# Interface edits in a minibinder against a Ktedonobacteraceae polyketide cyclase family protein

The target was a protein of the polyketide cyclase / dehydrase and lipid transport family from Ktedonobacteraceae, or possibly one domain of it.

Target sequence: MKVVKTVLIKRPIEDVFTYVTDMKKVTEWTPASEIRQIGSGPICVGACYWQAGEFFGRRLEFTTEITQYEAPRQFGLKSLTGPVTLETLMLFEPSGENTRVTMTGEGEPGGLFKFARSLVSSMLDKQLDAQLEKLKRRLEQDS

Starting binder, a 63-residue helical miniprotein: SSELAKKLERVVELAEKHPEKSYWAVLIFVEEVKKNAEEFERDPELYREAERIFEKALKLVDQ

The site on the target comprised strand residues including Phe55, Arg58, Leu60 and Phe62, a helical stretch from Phe115 to Gln127, and loops bearing Pro31, Phe56, Pro83, Val84 and Phe113. All structures and effects on binding were a prediction model's estimates, presumably reasonable but not measured. Each design was made from, and compared with, the best one so far, called the working design.

## Design 1: p.Trp24Glu

With p.Trp24Glu, computed binding went down. Trp24, in binder helix 2, had hydrogen-bonded to the backbone of target Pro31 and rested against Pro31, Ala52, Gly53, Leu60 and Phe62. The variant could not be placed reliably, plausibly because a small, charged side chain suited this largely nonpolar patch poorly.

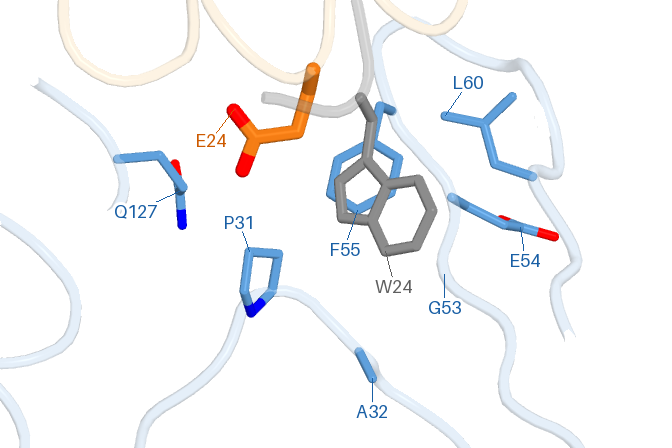
The p.Trp24Glu edit, with the old side chain gray, the new one orange and target residues, including Pro31, Gly53 and Leu60, blue. The close-ups each come from a single predicted structure, whose polar contacts are dashed; some don't hold up in repeat predictions, and the text doesn't count them.

## Design 2: p.Tyr23Pro/p.Val26Ile

The pair p.Tyr23Pro/p.Val26Ile ranked worse and gave no dependable binding geometry. Binder Tyr23 had contacted target Pro31, Met123 and Gln127, while binder Val26 had met target Leu119 and Met123. Proline removed the aromatic ring and may have disturbed the start of helix 2, but the two edits' effects were not separable.

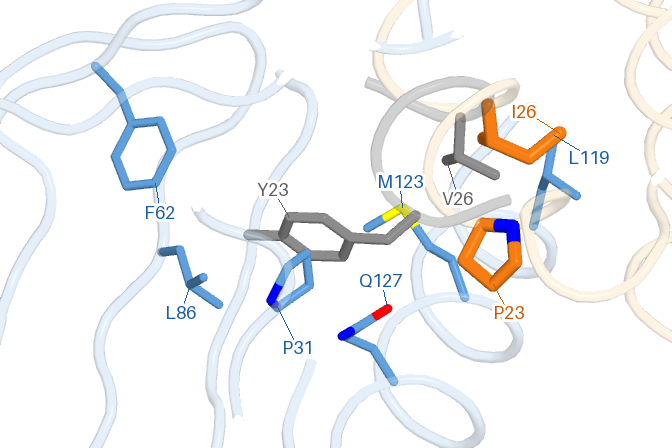
The p.Tyr23Pro/p.Val26Ile edits near target Pro31, Leu119, Met123 and Gln127.

## Design 3: p.Ser22Leu

Predicted affinity was higher with p.Ser22Leu, and this became the working design. Neither residue at this helix 2 position touched the target consistently, so direct contact did not explain the gain. Elsewhere, binder Val11 reached target Phe55, and binder Lys21 hydrogen-bonded to the backbone of target Glu54. Leucine's greater helix propensity may have helped.

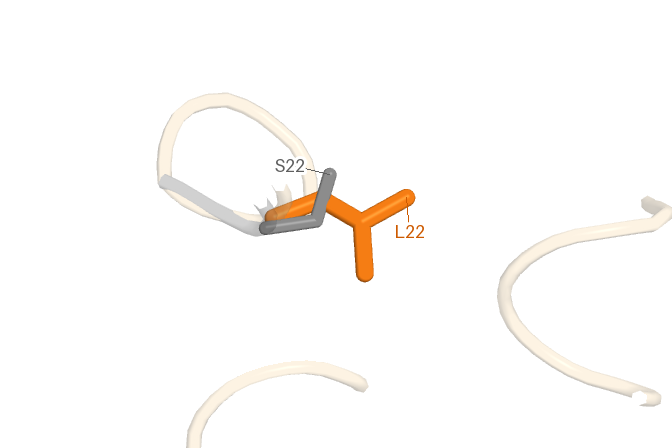
The p.Ser22Leu edit, with no target residue near enough to draw.

## Design 4: p.Lys21Thr/p.Glu31Lys

After p.Lys21Thr/p.Glu31Lys, the binder was far less likely to bind, by the model. In the binder loop, Thr21 still touched target Phe55 but lacked lysine's hydrogen bond to target Glu54. On helix 2, Glu31 had formed a salt bridge with target Arg58, whereas Lys31 only grazed target Leu60 and Pro83. Charge reversal near the arginine was a plausible cause, although it was not tested alone.

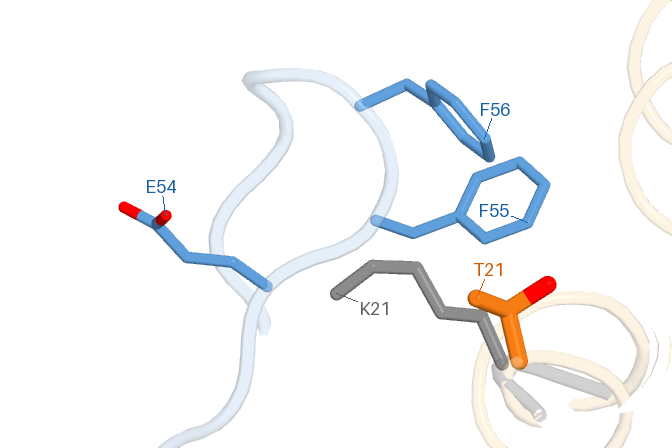
The p.Lys21Thr edit beside target Glu54, Phe55 and Phe56.

## Design 5: p.Phe40Ile

The p.Phe40Ile edit left computed binding about the same, and the working design stood. Both side chains, late in helix 2, lay against target Phe113, suggesting that this contact did not require an aromatic ring.

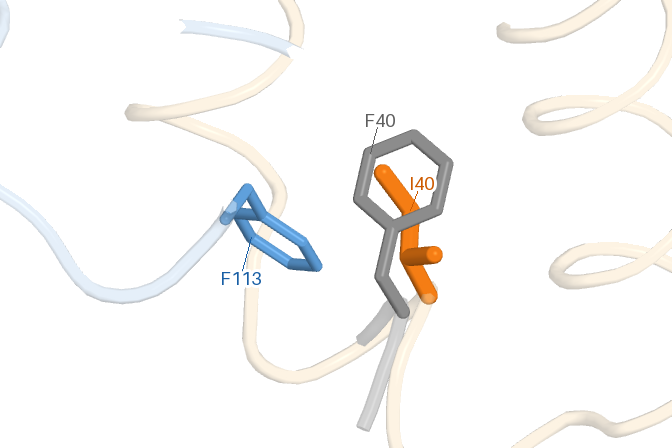
The p.Phe40Ile edit beside target Phe113.

## Design 6: p.Glu32Ile/p.Phe54Tyr

The design carrying p.Glu32Ile/p.Phe54Tyr ranked about level and was not kept. Binder Ile32 replaced a salt bridge to target Arg58 with simple packing. In helix 3, Tyr54 retained contact with target Phe115 and Leu119 and added a hydrogen bond to the Phe115 backbone, while binder Lys21 lost its bond to target Glu54. These changes may have been minor or may have cancelled out.

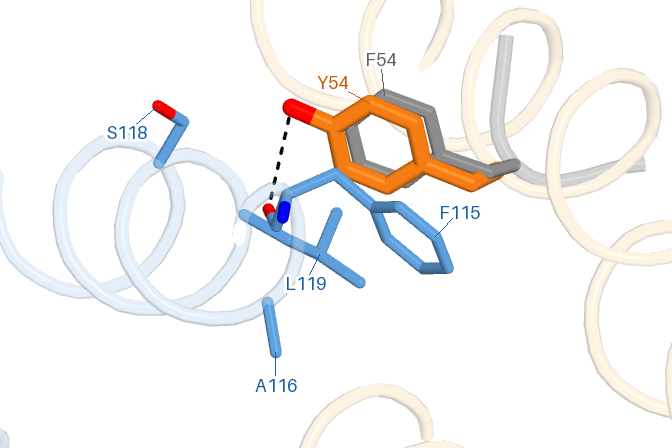
The p.Phe54Tyr edit among target Phe115, Ala116, Ser118 and Leu119.

## Design 7: p.Trp24Tyr

Predicted affinity was lower with p.Trp24Tyr. The tyrosine hydrogen-bonded to the backbones of target Pro31 and Ala32 and still touched Gly53 and Leu60, but no longer reached Ala52 or Phe62. The added polar bond apparently did not compensate for the smaller ring.

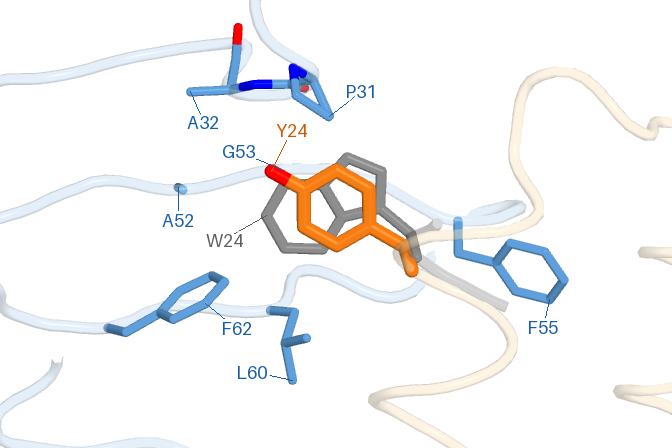
The p.Trp24Tyr edit with target Pro31, Ala32, Ala52, Leu60 and Phe62.

## Design 8: p.Trp24Arg/p.Glu32Leu

Computed binding fell sharply with p.Trp24Arg/p.Glu32Leu, and the model found no convincing placement. The edits removed both the ring that covered target Pro31, Leu60 and Phe62 and a salt bridge to target Arg58. Because design 6 had tolerated a nonpolar residue at binder position 32, arginine in the tryptophan's nonpolar site was the likelier cause.

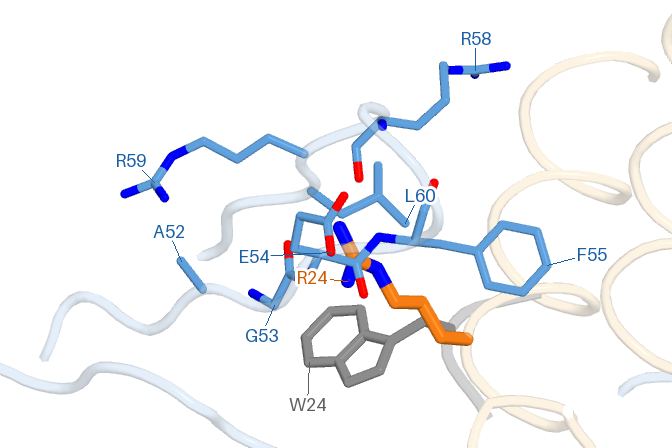
The p.Trp24Arg edit, laid onto the earlier design's pose, near target Gly53, Phe55, Arg58 and Leu60.

## Design 9: p.Lys21Arg/p.Tyr23Glu

The combination p.Lys21Arg/p.Tyr23Glu ranked far worse. Binder Arg21 reproduced lysine's contacts with target Glu54 and Phe55. Binder Glu23 stayed near target Pro31 and Gln127 but lost Met123, and packing shifted elsewhere, with binder Leu27 leaving target Val84. This pointed to the exchange of an aromatic ring for a charge, without excluding an effect of the arginine.

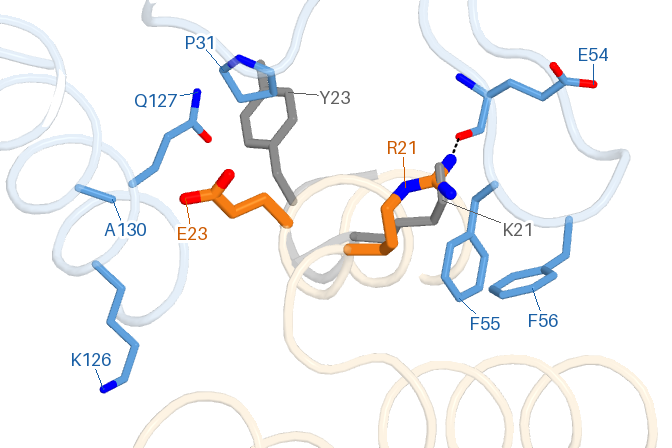
The p.Lys21Arg/p.Tyr23Glu edits with target Pro31, Glu54, Phe55 and Gln127.

## Design 10: p.Tyr23Pro/p.Val30Ile

With p.Tyr23Pro/p.Val30Ile, the model judged binding far less likely and produced no reliable complex. Binder Val30, midway along helix 2, had rested on target Pro83 and Val84, where isoleucine may have been a tighter fit. The proline shared with design 2 again implicated the loss of binder Tyr23, though neither design isolated it.

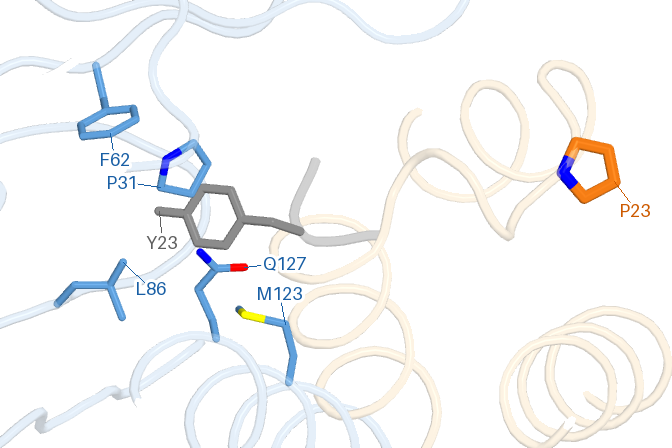
The p.Tyr23Pro edit, laid onto the earlier design's pose, near target Pro31, Met123 and Gln127.

## Design 11: p.Leu14Asp

Predicted affinity was essentially unchanged by p.Leu14Asp, which was not carried forward. Like leucine, the aspartate in helix 1 touched target Phe55 and Phe56, and it added a salt bridge to target Arg58. Binder Glu31 lost its own bridge to that arginine, so one charge pair seemed merely to replace another.

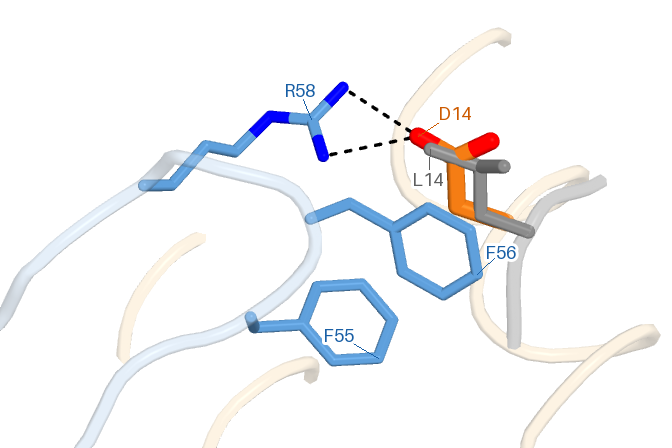
The p.Leu14Asp edit with target Phe55, Phe56 and Arg58.

## Design 12: p.Val11Phe/p.Val61Met

Computed binding went up with p.Val11Phe/p.Val61Met, and both edits entered the working design. In helix 1, Phe11 kept valine's contact with target Phe55 while offering a larger, aromatic surface. Near the end of helix 3, Met61 touched target Leu119, Ser122 and Met123 as valine had, but retained only a backbone hydrogen bond with Lys126. Binder Leu22 now reached target Met123 and Lys126, and binder Leu27 reached target Leu86. This added packing may have helped, but the comparison could not credit either edit alone.

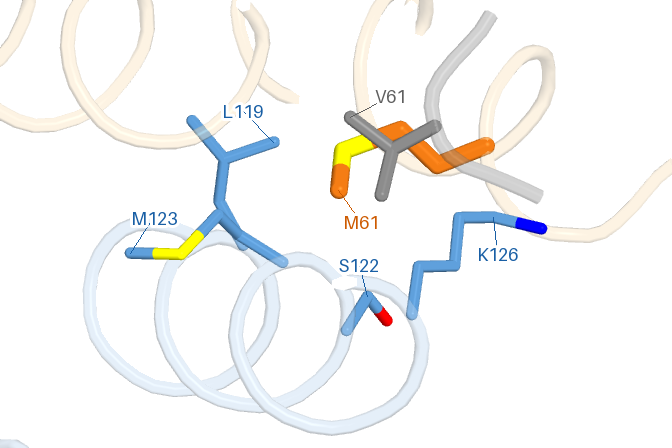
The p.Val61Met edit with target Leu119, Ser122, Met123 and Lys126.

## Design 13: p.Val30Trp/p.Glu51Tyr

The p.Val30Trp/p.Glu51Tyr design had much lower predicted affinity, and its position on the target was uncertain. Binder Val30 had sat against target Val84, whereas Glu51 in binder helix 3 had only brushed target Phe115. Crowding by the bulky tryptophan was a reasonable explanation, although the tyrosine could have contributed.

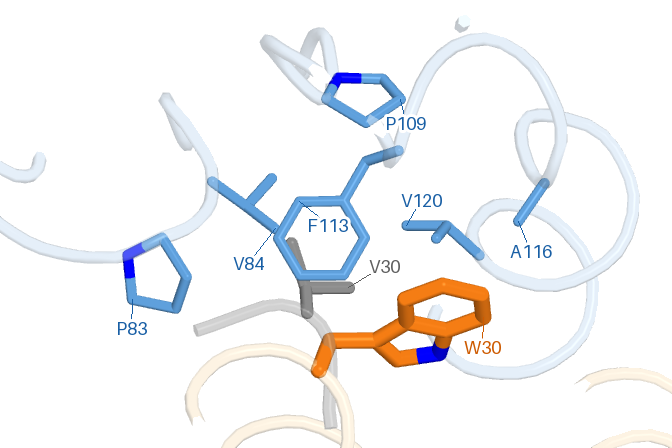
The p.Val30Trp edit among target Pro83, Val84, Phe113 and Val120.

## Design 14: p.Trp24Leu

The single edit p.Trp24Leu ranked far worse. Leucine still touched target Pro31 and Gly53 but lost Ala52, Leu60 and Phe62, along with the hydrogen bond to the Pro31 backbone. Binder Leu22 also came away from the target helix. Hydrophobicity alone appeared insufficient here without tryptophan's reach and hydrogen-bond donor.

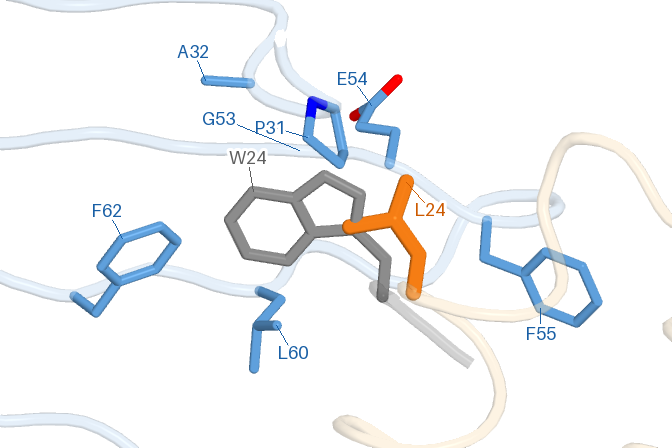
The p.Trp24Leu edit with target Pro31, Gly53, Leu60 and Phe62.

## Design 15: p.Phe40Ile/p.Met61Val

The pair p.Phe40Ile/p.Met61Val made the binder more likely to bind, by the model, and gave the new working design. Binder Ile40 kept the contact with target Phe113, and the restored Val61 touched target Ser122 and Met123. Elsewhere, binder Ala15, Lys21 and Leu27 gained contact with target Phe55, Phe56 and Pro83, respectively, but other contacts were lost, leaving no clear structural explanation.

This sequence differed from design 5 only by binder Phe11, which indirectly supported a benefit from that residue.

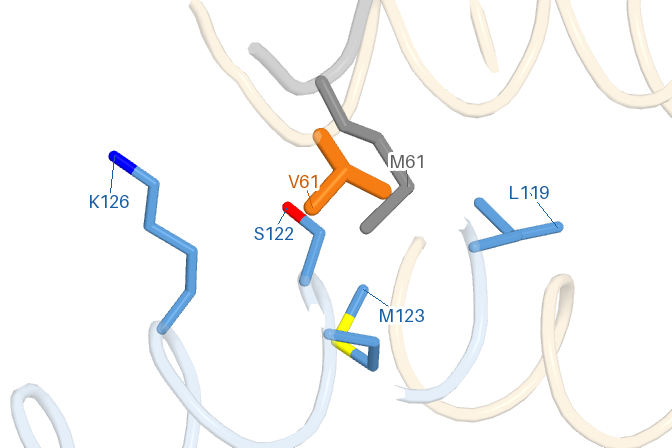
The p.Met61Val edit with target Leu119, Ser122, Met123 and Lys126.

## Design 16: p.Ala50Ile/p.Leu58Lys

Predicted affinity rose with p.Ala50Ile/p.Leu58Lys, and both helix 3 edits were kept. Binder Ile50 met target Phe115 as alanine had, but with a larger nonpolar side chain. Binder Leu58 had touched target Ser118 and Leu119; the lysine kept Ser118 and exchanged Leu119 for packing and a hydrogen bond with Ser122. Either the added bulk or the polar bond could have accounted for the gain.

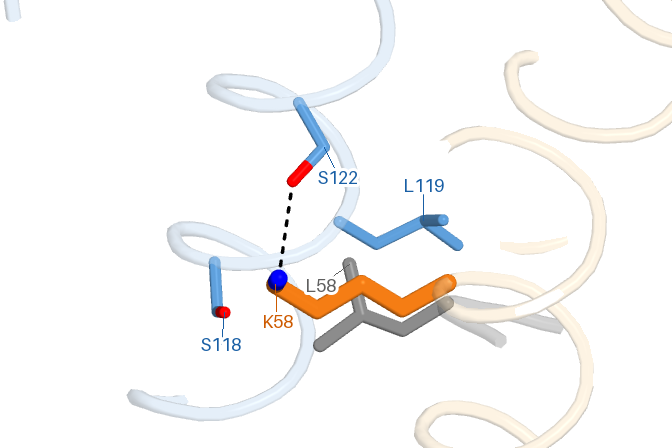
The p.Leu58Lys edit with target Ser118, Leu119 and Ser122.

## Combined edits: p.Val11Phe/p.Ser22Leu/p.Phe40Ile/p.Ala50Ile/p.Leu58Lys

Design 16 was the best overall. It ranked far better than the starting binder, and its interface was predicted with confidence.

Final sequence: SSELAKKLERFVELAEKHPEKLYWAVLIFVEEVKKNAEEIERDPELYREIERIFEKAKKLVDQ

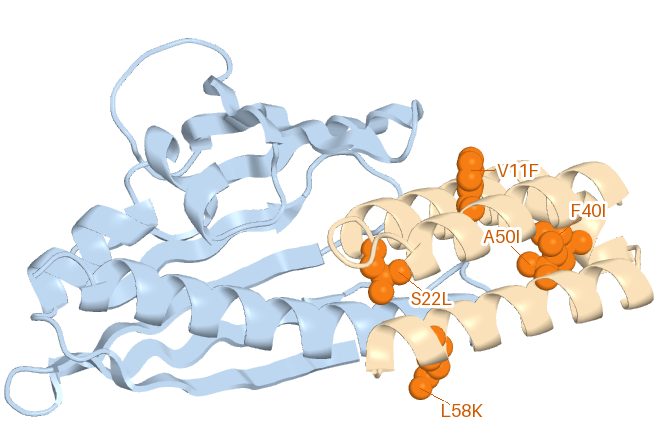
The final complex, with the target pale blue, the binder pale orange and side chains differing from the start as orange spheres.

## What the predictions favored

The predictions favored a largely nonpolar interface built around binder helix 2. Its clearest requirement was Trp24, which spanned target Pro31, Ala52, Leu60 and Phe62 while donating a hydrogen bond to the target backbone. Paired edits also suggested keeping an aromatic residue at binder position 23, a compact valine at 30 against target Val84, and an acid at 31 facing target Arg58.

Around this core, the model preferred binder Leu22, Phe11 against target Phe55, and the combination of Ile50 on target Phe115 with Lys58 bonded to target Ser122. Valine sufficed at binder position 61, and positions 14, 32, 40 and 54 each tolerated a substitution. The predictions argued against smaller or charged residues at binder position 24 and, less conclusively, against proline or glutamate at 23, added bulk at 30 and a positive charge at 31.